Designing a minibinder against an S-Ena type endospore appendage

The starting design is a 65-residue minibinder that lies across the strands of an S-Ena type endospore appendage protein from Aneurinibacillus aneurinilyticus. All structures and binding effects described here are computed, and none has been measured.

Target sequence: MGCKDGMGFTCCPEKEFVQDKLCCDIRLTTTTATTVYILDSSIACAGLFASGMIKNCNTAVTDTLTVTFLRGTTTIRTITIPAGGCAAFTVSGFDTINVVAAAATPEAPAVGEICITPRYRIG

Starting binder sequence: HSRIYARLLFRFDGRKPSKKEFLIAARIKLRNFELLDKQGFLSKKNKKDYEILKRIYKEYKEELQ

Co-folded model of the target and the binder:
Amino acid sequence: MGCKDGMGFTCCPEKEFVQDKLCCDIRLTTTTATTVYILDSSIACAGLFASGMIKNCNTAVTDTLTVTFLRGTTTIRTITIPAGGCAAFTVSGFDTINVVAAAATPEAPAVGEICITPRYRIG
Amino acid sequence: HSRIYARLLFRFDGRKPSKKEFLIAARIKLRNFELLDKQGFLSKKNKKDYEILKRIYKEYKEELQ
Repeated sequence: MGCKDGMGFTCCPEKEFVQDKLCCDIRLTTTTATTVYILDSSIACAGLFASGMIKNCNTAVTDTLTVTFLRGTTTIRTITIPAGGCAAFTVSGFDTINVVAAAATPEAPAVGEICITPRYRIG
Repeated sequence: HSRIYARLLFRFDGRKPSKKEFLIAARIKLRNFELLDKQGFLSKKNKKDYEILKRIYKEYKEELQ
């Protein structure tokens, strides 16, 4: 069964679903937003949904990591993770994940880990 | 053999993907590998997977042209 009559959603005929997994360590040397995941908009079908985990490996209590899930310029979800903390997530409808460190320099970088299991339609 | 390995980097539900469908999924993963590589976030394993996927993507794309 295909999607129809939906407003505000990309609707596609039933197609192959892809599940991927990507884990990496992140190391931020500035407090500028850093993009860590993108869904190519040419994929056209329903928005990405994904589950995963983000870990803040910083040690100073105020050295938070802020993770933002975006669709275009619209913020879908924001998660702020304290130093030493870990957050699991399940988020849909985004095309981009950004991370911002509260404090980061090349000499004292902010550090963390992200694992994401995205799931999306192709075709 | 490398093509089998590259297909194992993904999980496709249901059926075997067409070559075109595989290229779409591979392009998304390659874009993210490139994004992470430029920032120095790729592990040794990720870099190995990245190089393999780049080669297979090129081969499949050339076969479709």

The binder's loop from F10 to D13 runs alongside the target strand from E16 to D20, forming backbone hydrogen bonds. Its second helix sets I24, I28, F33, L35 and L36 against a largely hydrophobic target surface that includes L22, V36, L39, I43, Y120 and I122. Just beyond that helix, binder F41 covers target residues C24 to R27. Binder D13, R27 and K29 form salt bridges with target R119, D40 and D20, respectively. Each candidate introduces substitutions into the best design so far, initially this one, and is compared with it.

Under L9M+K29E, predicted binding is far worse, and the starting design stays. L9 only grazes target D20, whereas K29 forms a salt bridge with it and a hydrogen bond to the backbone of target K21. The candidate has no reliable pose, but placing glutamate beside an aspartate is a plausible cause.

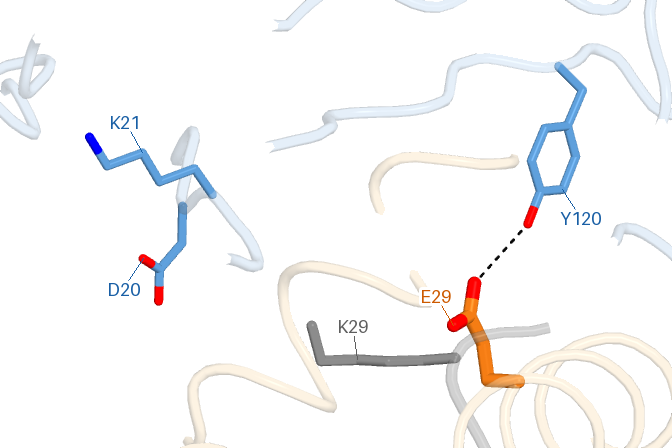
K29E is shown with target D20, K21 and Y120, with the old side chain in gray, the new one in orange and target residues in blue. These views use one predicted model apiece and draw its polar contacts as dashes; the text goes by what most predictions agree on, which may be fewer bonds.

Should R11S+F41M be made, recognition of the target is predicted to improve, and both substitutions are carried forward. S11 retains the backbone hydrogen bond to target Q19. M41 gives up target C24 and T34 but reaches L28 and V36 and forms a backbone hydrogen bond with D25, suggesting that a flexible hydrophobic chain fits this strand better than a rigid ring. Elsewhere, binder R15 gains a salt bridge with target E16, while binder D13 loses its backbone bond to target F17. Neither substitution can be credited alone.

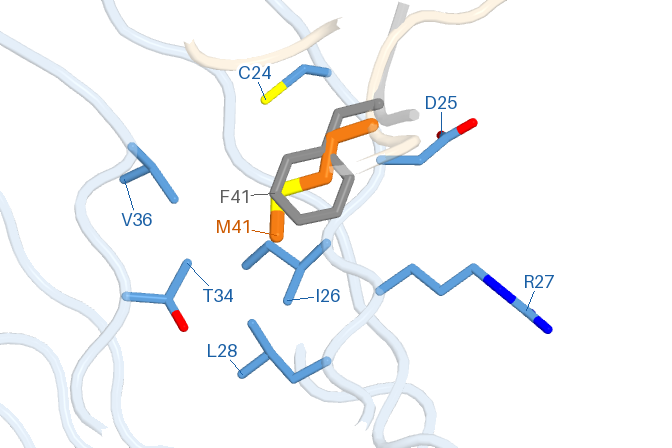
F41M is shown with target C24 to L28, T34 and V36.

The I28F+M41K candidate is predicted to bind far less tightly than the best design so far and is discarded. No dependable pose emerges. Phenylalanine may crowd the space that I28 fills among target L39, I43 and Y120, while lysine would bring a positive charge to methionine's position against target I26, V36 and the positively charged R27.

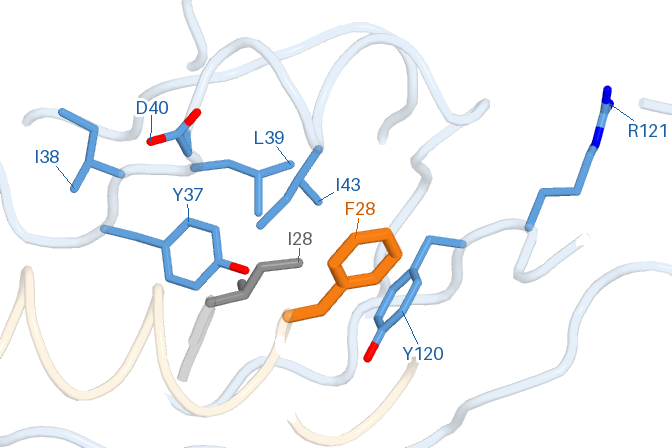
I28F is shown with target residues including L39, I43 and Y120.

Against the best design so far, A25L+L35W is far weaker in the prediction and is also set aside. A25 sits against target V18, and L35 against target T35 and V36. Both replacements add bulk to the helix's contact face, so crowding is a reasonable inference, although the model cannot place the binder with confidence.

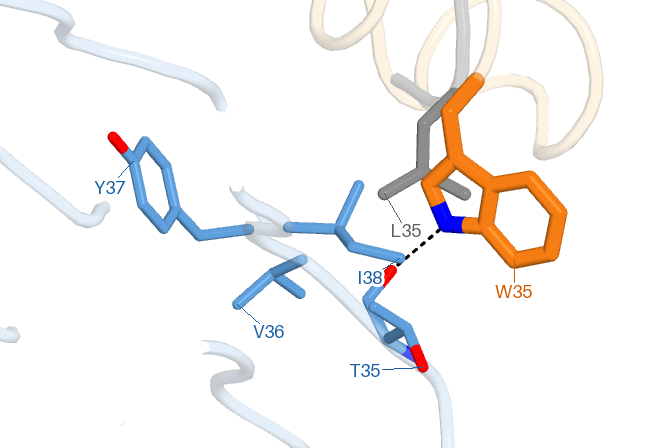
L35W is shown with target T35 to I38.

Following S11R+M41I, the binder is predicted to bind far more weakly, so S11 and M41 remain. The restored arginine keeps the backbone bond to target Q19. I41 keeps the one to target D25 and touches C24, but loses I26, R27, L28 and V36. The shorter, branched side chain seems to lack methionine's reach, though the arginine may also contribute.

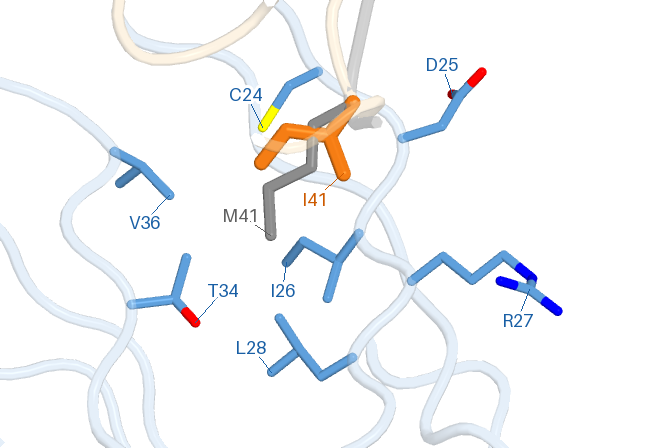
M41I is shown with target C24 to L28, T34 and V36.

Under L9N+I24V, predicted binding is better, and this candidate becomes the best design so far. Where leucine merely brushes target D20, N9 lies against target K21 and forms a backbone hydrogen bond with it, extending the loop's pairing along the strand. V24 keeps isoleucine's contact with target I122 and, despite being smaller, also meets target I43. Either adjustment could underlie the gain.

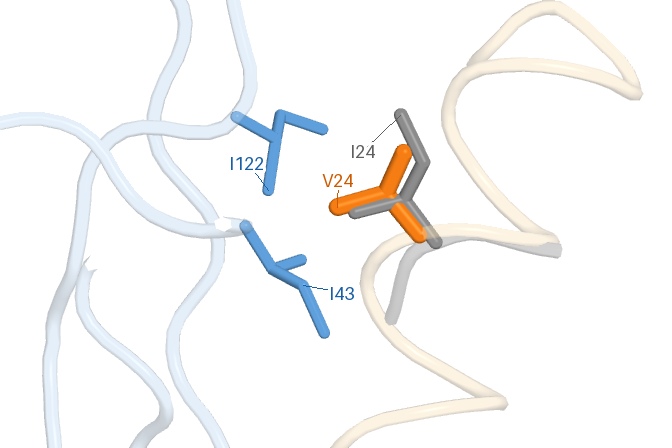
I24V is shown with target I43 and I122.

Should F10E+I28V be made, recognition is expected to deteriorate sharply, and the pair is not kept. V28 touches the same target residues as isoleucine: L39, I43 and Y120. E10, however, abandons phenylalanine's contacts with target V18 and D20 and only skims Q19. Binder N9 also loses target K21, and binder D13 loses target R119. This pattern suggests that the ring steadies the whole loop.

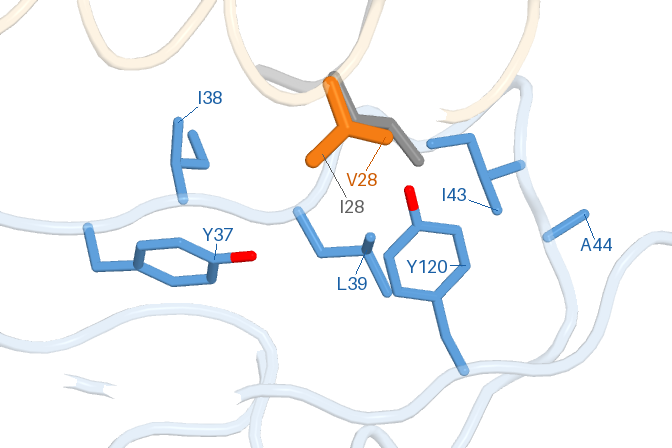
I28V is shown with target residues including L39, I43 and Y120.

The I28V+S43T candidate is predicted to bind more tightly, and both substitutions are retained. V28 again preserves the contacts with target L39, I43 and Y120. Binder T43 lightly touches target C24 and D25, where serine only grazes D25. These small differences do not explain the gain, but the tolerance of valine here points to F10E as the main liability in the previous candidate.

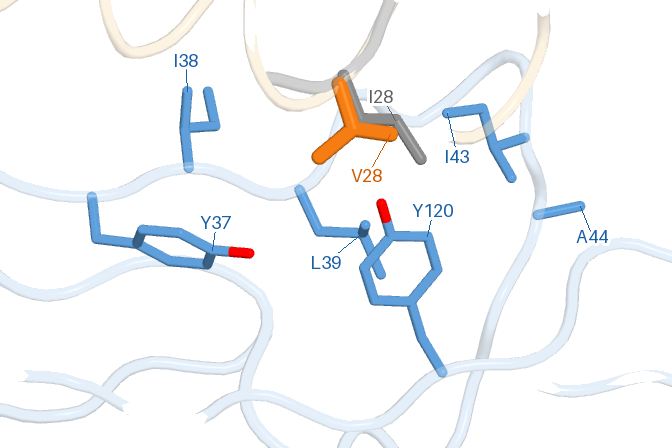
I28V is shown amid target Y37, I38, L39, I43, A44 and Y120.

Compared with this new best design, D13Y+N46Y is computed to be far weaker and is dropped. Y13 exchanges the salt bridge with target R119 for contacts with F17 and Q19 and a backbone bond to F17. Y46 rests against target L22 and C23 but loses asparagine's hydrogen bond to the C23 backbone, and binder M41 loses target I26. Aromatic contact apparently fails to replace these interactions.

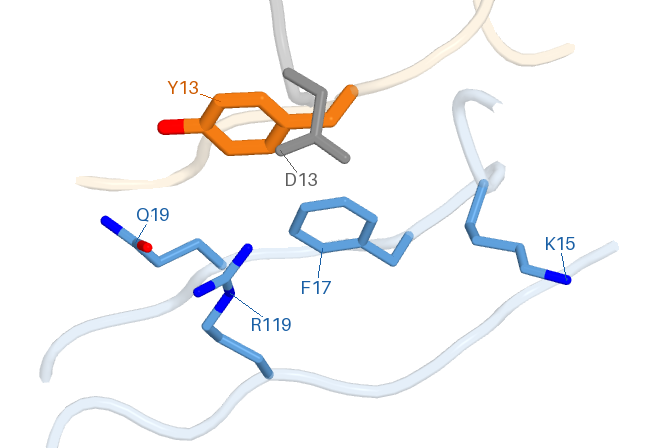
D13Y is shown with target K15, F17, Q19 and R119.

Following D13H+L35M, predicted binding is about as strong as before, and the best design so far is unchanged. H13 touches target Q19 and gives up the salt bridge with R119. M35 keeps leucine's contacts with target T35 and V36 and adds Y37. The salt bridge thus appears dispensable in this combination, although a gain at one position could mask a loss at the other.

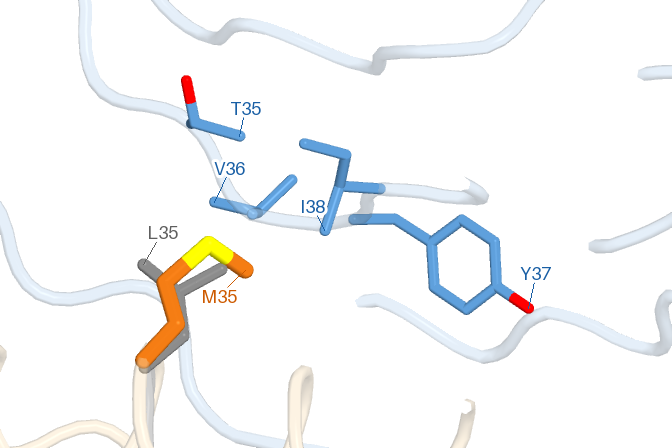
L35M is shown with target T35 to I38.

Under F12Y+M41K, predicted binding is far worse, and the candidate is discarded without a trustworthy pose. Tyrosine adds a hydroxyl to a ring that lies against the hydrophobic target residues V18 and I122. Lysine again replaces methionine beside target I26, R27 and V36. Both candidates containing K41 lack a reliable pose, which casts suspicion on that charge without clearing Y12.

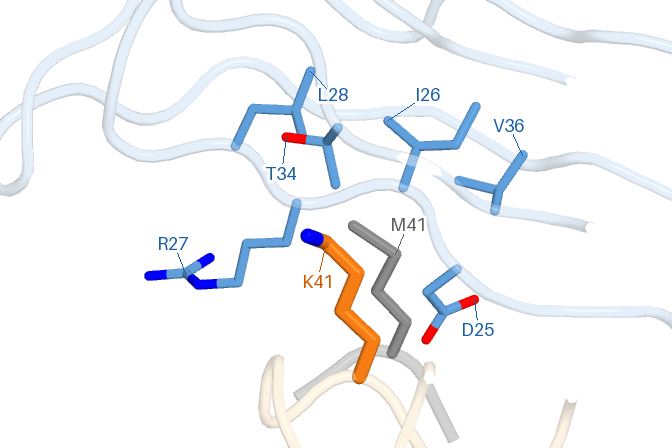
M41K is shown with target D25 to L28, T34 and V36.

Should F10K+L35I be made, recognition is predicted to deteriorate greatly, so neither is adopted. Like glutamate before it, K10 leaves target V18 and D20 and scarcely reaches Q19, and binder N9 again loses target K21. I35 shifts from target T35 and V36 to I38, which may add to the cost. Since opposite charges at position 10 disturb the loop similarly, loss of the ring is a likely common cause.

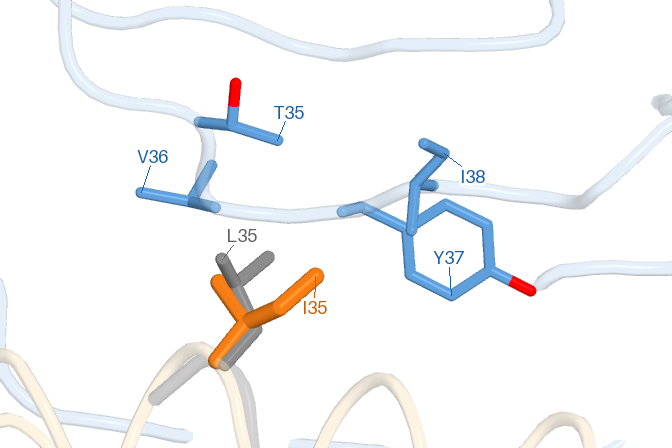
L35I is shown with target T35 to I38.

The A25F+N32L candidate is expected to bind far less tightly and is not carried forward. F25 extends beyond target V18 to Y120 and I122, but binder F12 and V24 lose I122 and binder V28 loses Y120, as though the ring displaces its neighbours. L32 touches target L22 and Y37, yet its side chain cannot supply asparagine's hydrogen bond to the I38 backbone. Both changes could matter.

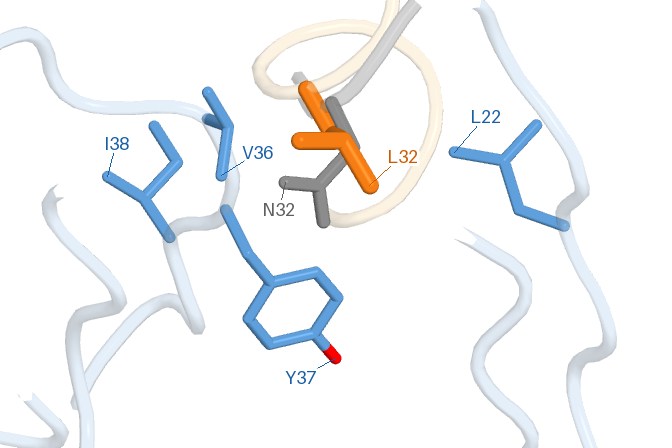
N32L is shown with target L22, V36, Y37 and I38.

Relative to the best design so far, D13Q+R15K is weaker in the prediction and is set aside. Q13 gains contact and a backbone bond with target F17 but loses the salt bridge to R119. K15 preserves the salt bridge to target E16 without arginine's additional packing against it. The contact with F17 seems insufficient to offset those losses.

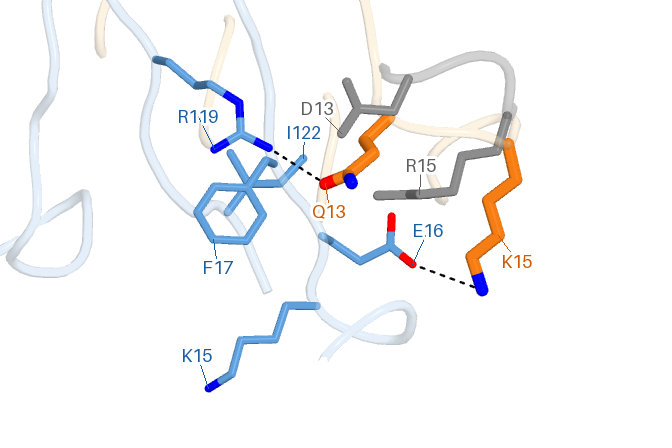
D13Q and R15K are shown with target K15, E16, F17, R119 and I122.

Following S11A+F12I, the binder is modelled to bind far more weakly, and the pair is rejected. A11 loses the backbone bond to target Q19, while I12 leaves target V18 and I122 for F17. Binder D13 and R15 both lose their salt bridges. Alanine can form the same backbone bonds as serine, so the loop has probably shifted, perhaps because the F12 ring no longer anchors it.

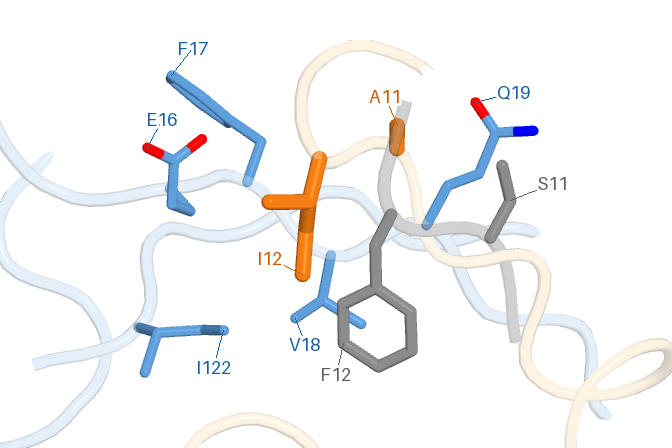
S11A and F12I are shown with target E16 to Q19 and I122.

Under E21M+F33V, predicted binding is far worse, and the best design so far stands. M21 removes a negative charge near target E16 and touches both E16 and I122, an apparently helpful change, although binder F12 loses I122. V33 hardly reaches target L22, which phenylalanine covers. Lost hydrophobic packing may outweigh any relief of repulsion.

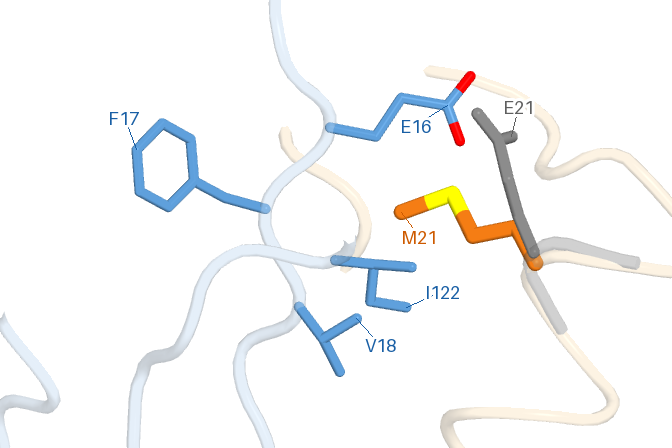
E21M is shown with target E16, F17, V18 and I122.

Should L36F+Q39S be made, recognition is expected to deteriorate, so L36 and Q39 stay. F36 meets the same target residues as leucine, L22, C24 and V36, but binder L35 and M41 both lose target V36, possibly through crowding. The short S39 loses glutamine's hydrogen bond to the backbone of target T35 and only brushes R27 and T34.

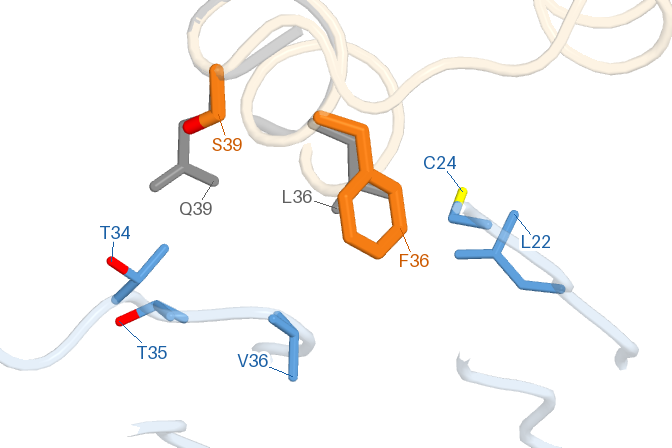
L36F and Q39S are shown with target L22, C24 and T34 to V36.

The N9Y+D13Q candidate is predicted to bind less tightly and is not retained. Y9 loses the backbone bond to target K21 and makes only glancing contact with Q19 to K21. Q13 forms hydrogen bonds with target E16 and F17 but again forfeits the salt bridge to R119. The new bonds at one end of the loop apparently do not repay these losses.

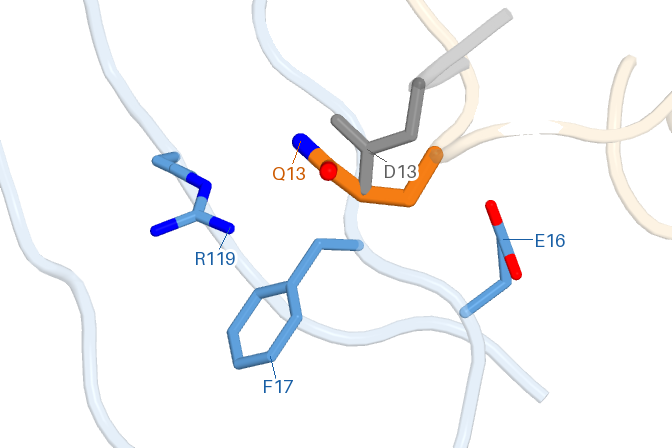
D13Q is shown with target E16, F17 and R119.

The best design overall carries L9N+R11S+I24V+I28V+F41M+S43T. It is predicted to bind far better than the starting design, with a confidently modelled interface.

Final binder sequence: HSRIYARLNFSFDGRKPSKKEFLVAARVKLRNFELLDKQGMLTKKNKKDYEILKRIYKEYKEELQ

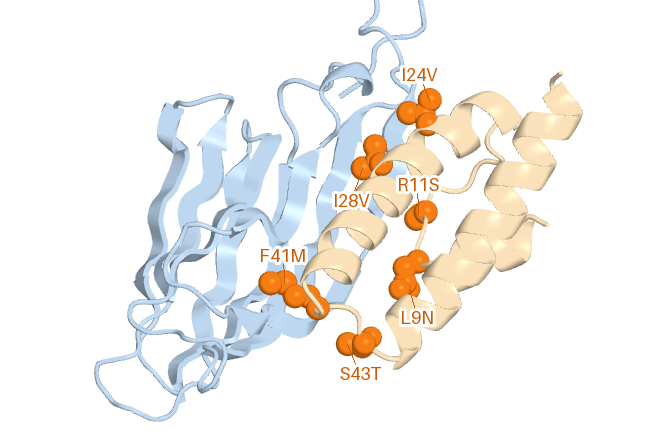
The final complex is shown with the target in pale blue, the binder in pale orange and the side chains that differ from the start as orange spheres.

For this target, the predictions favor a binder loop that pairs with the backbone of target Q19 and K21 through S11 and N9, with binder F10 and F12 flanking target V18. Along the helix, they favor compact side chains at binder positions 24, 25 and 28, facing target V18, L39, I43, Y120 and I122. Binder F33 and L36 cover target L22, position 35 appears to accept leucine or methionine, and a long, flexible, uncharged residue at 41 suits target D25 to R27 and V36.

The favored polar arrangement has binder N32, Q39 and N46 bonding to the target backbone, and binder K29, R15 and R31 facing target D20, E16 and D40. Binder D13 pairs with target R119, though histidine is tolerated there alongside M35. Because substitutions come in pairs, these preferences remain inferences. The predictions weigh against charge at binder positions 10 and 41, an acid at 29, added bulk at 25 and 28, large rings at 35 and 36, smaller side chains at 12 and 33, and the loss of hydrogen bonds to the target backbone from 32, 39 and 46.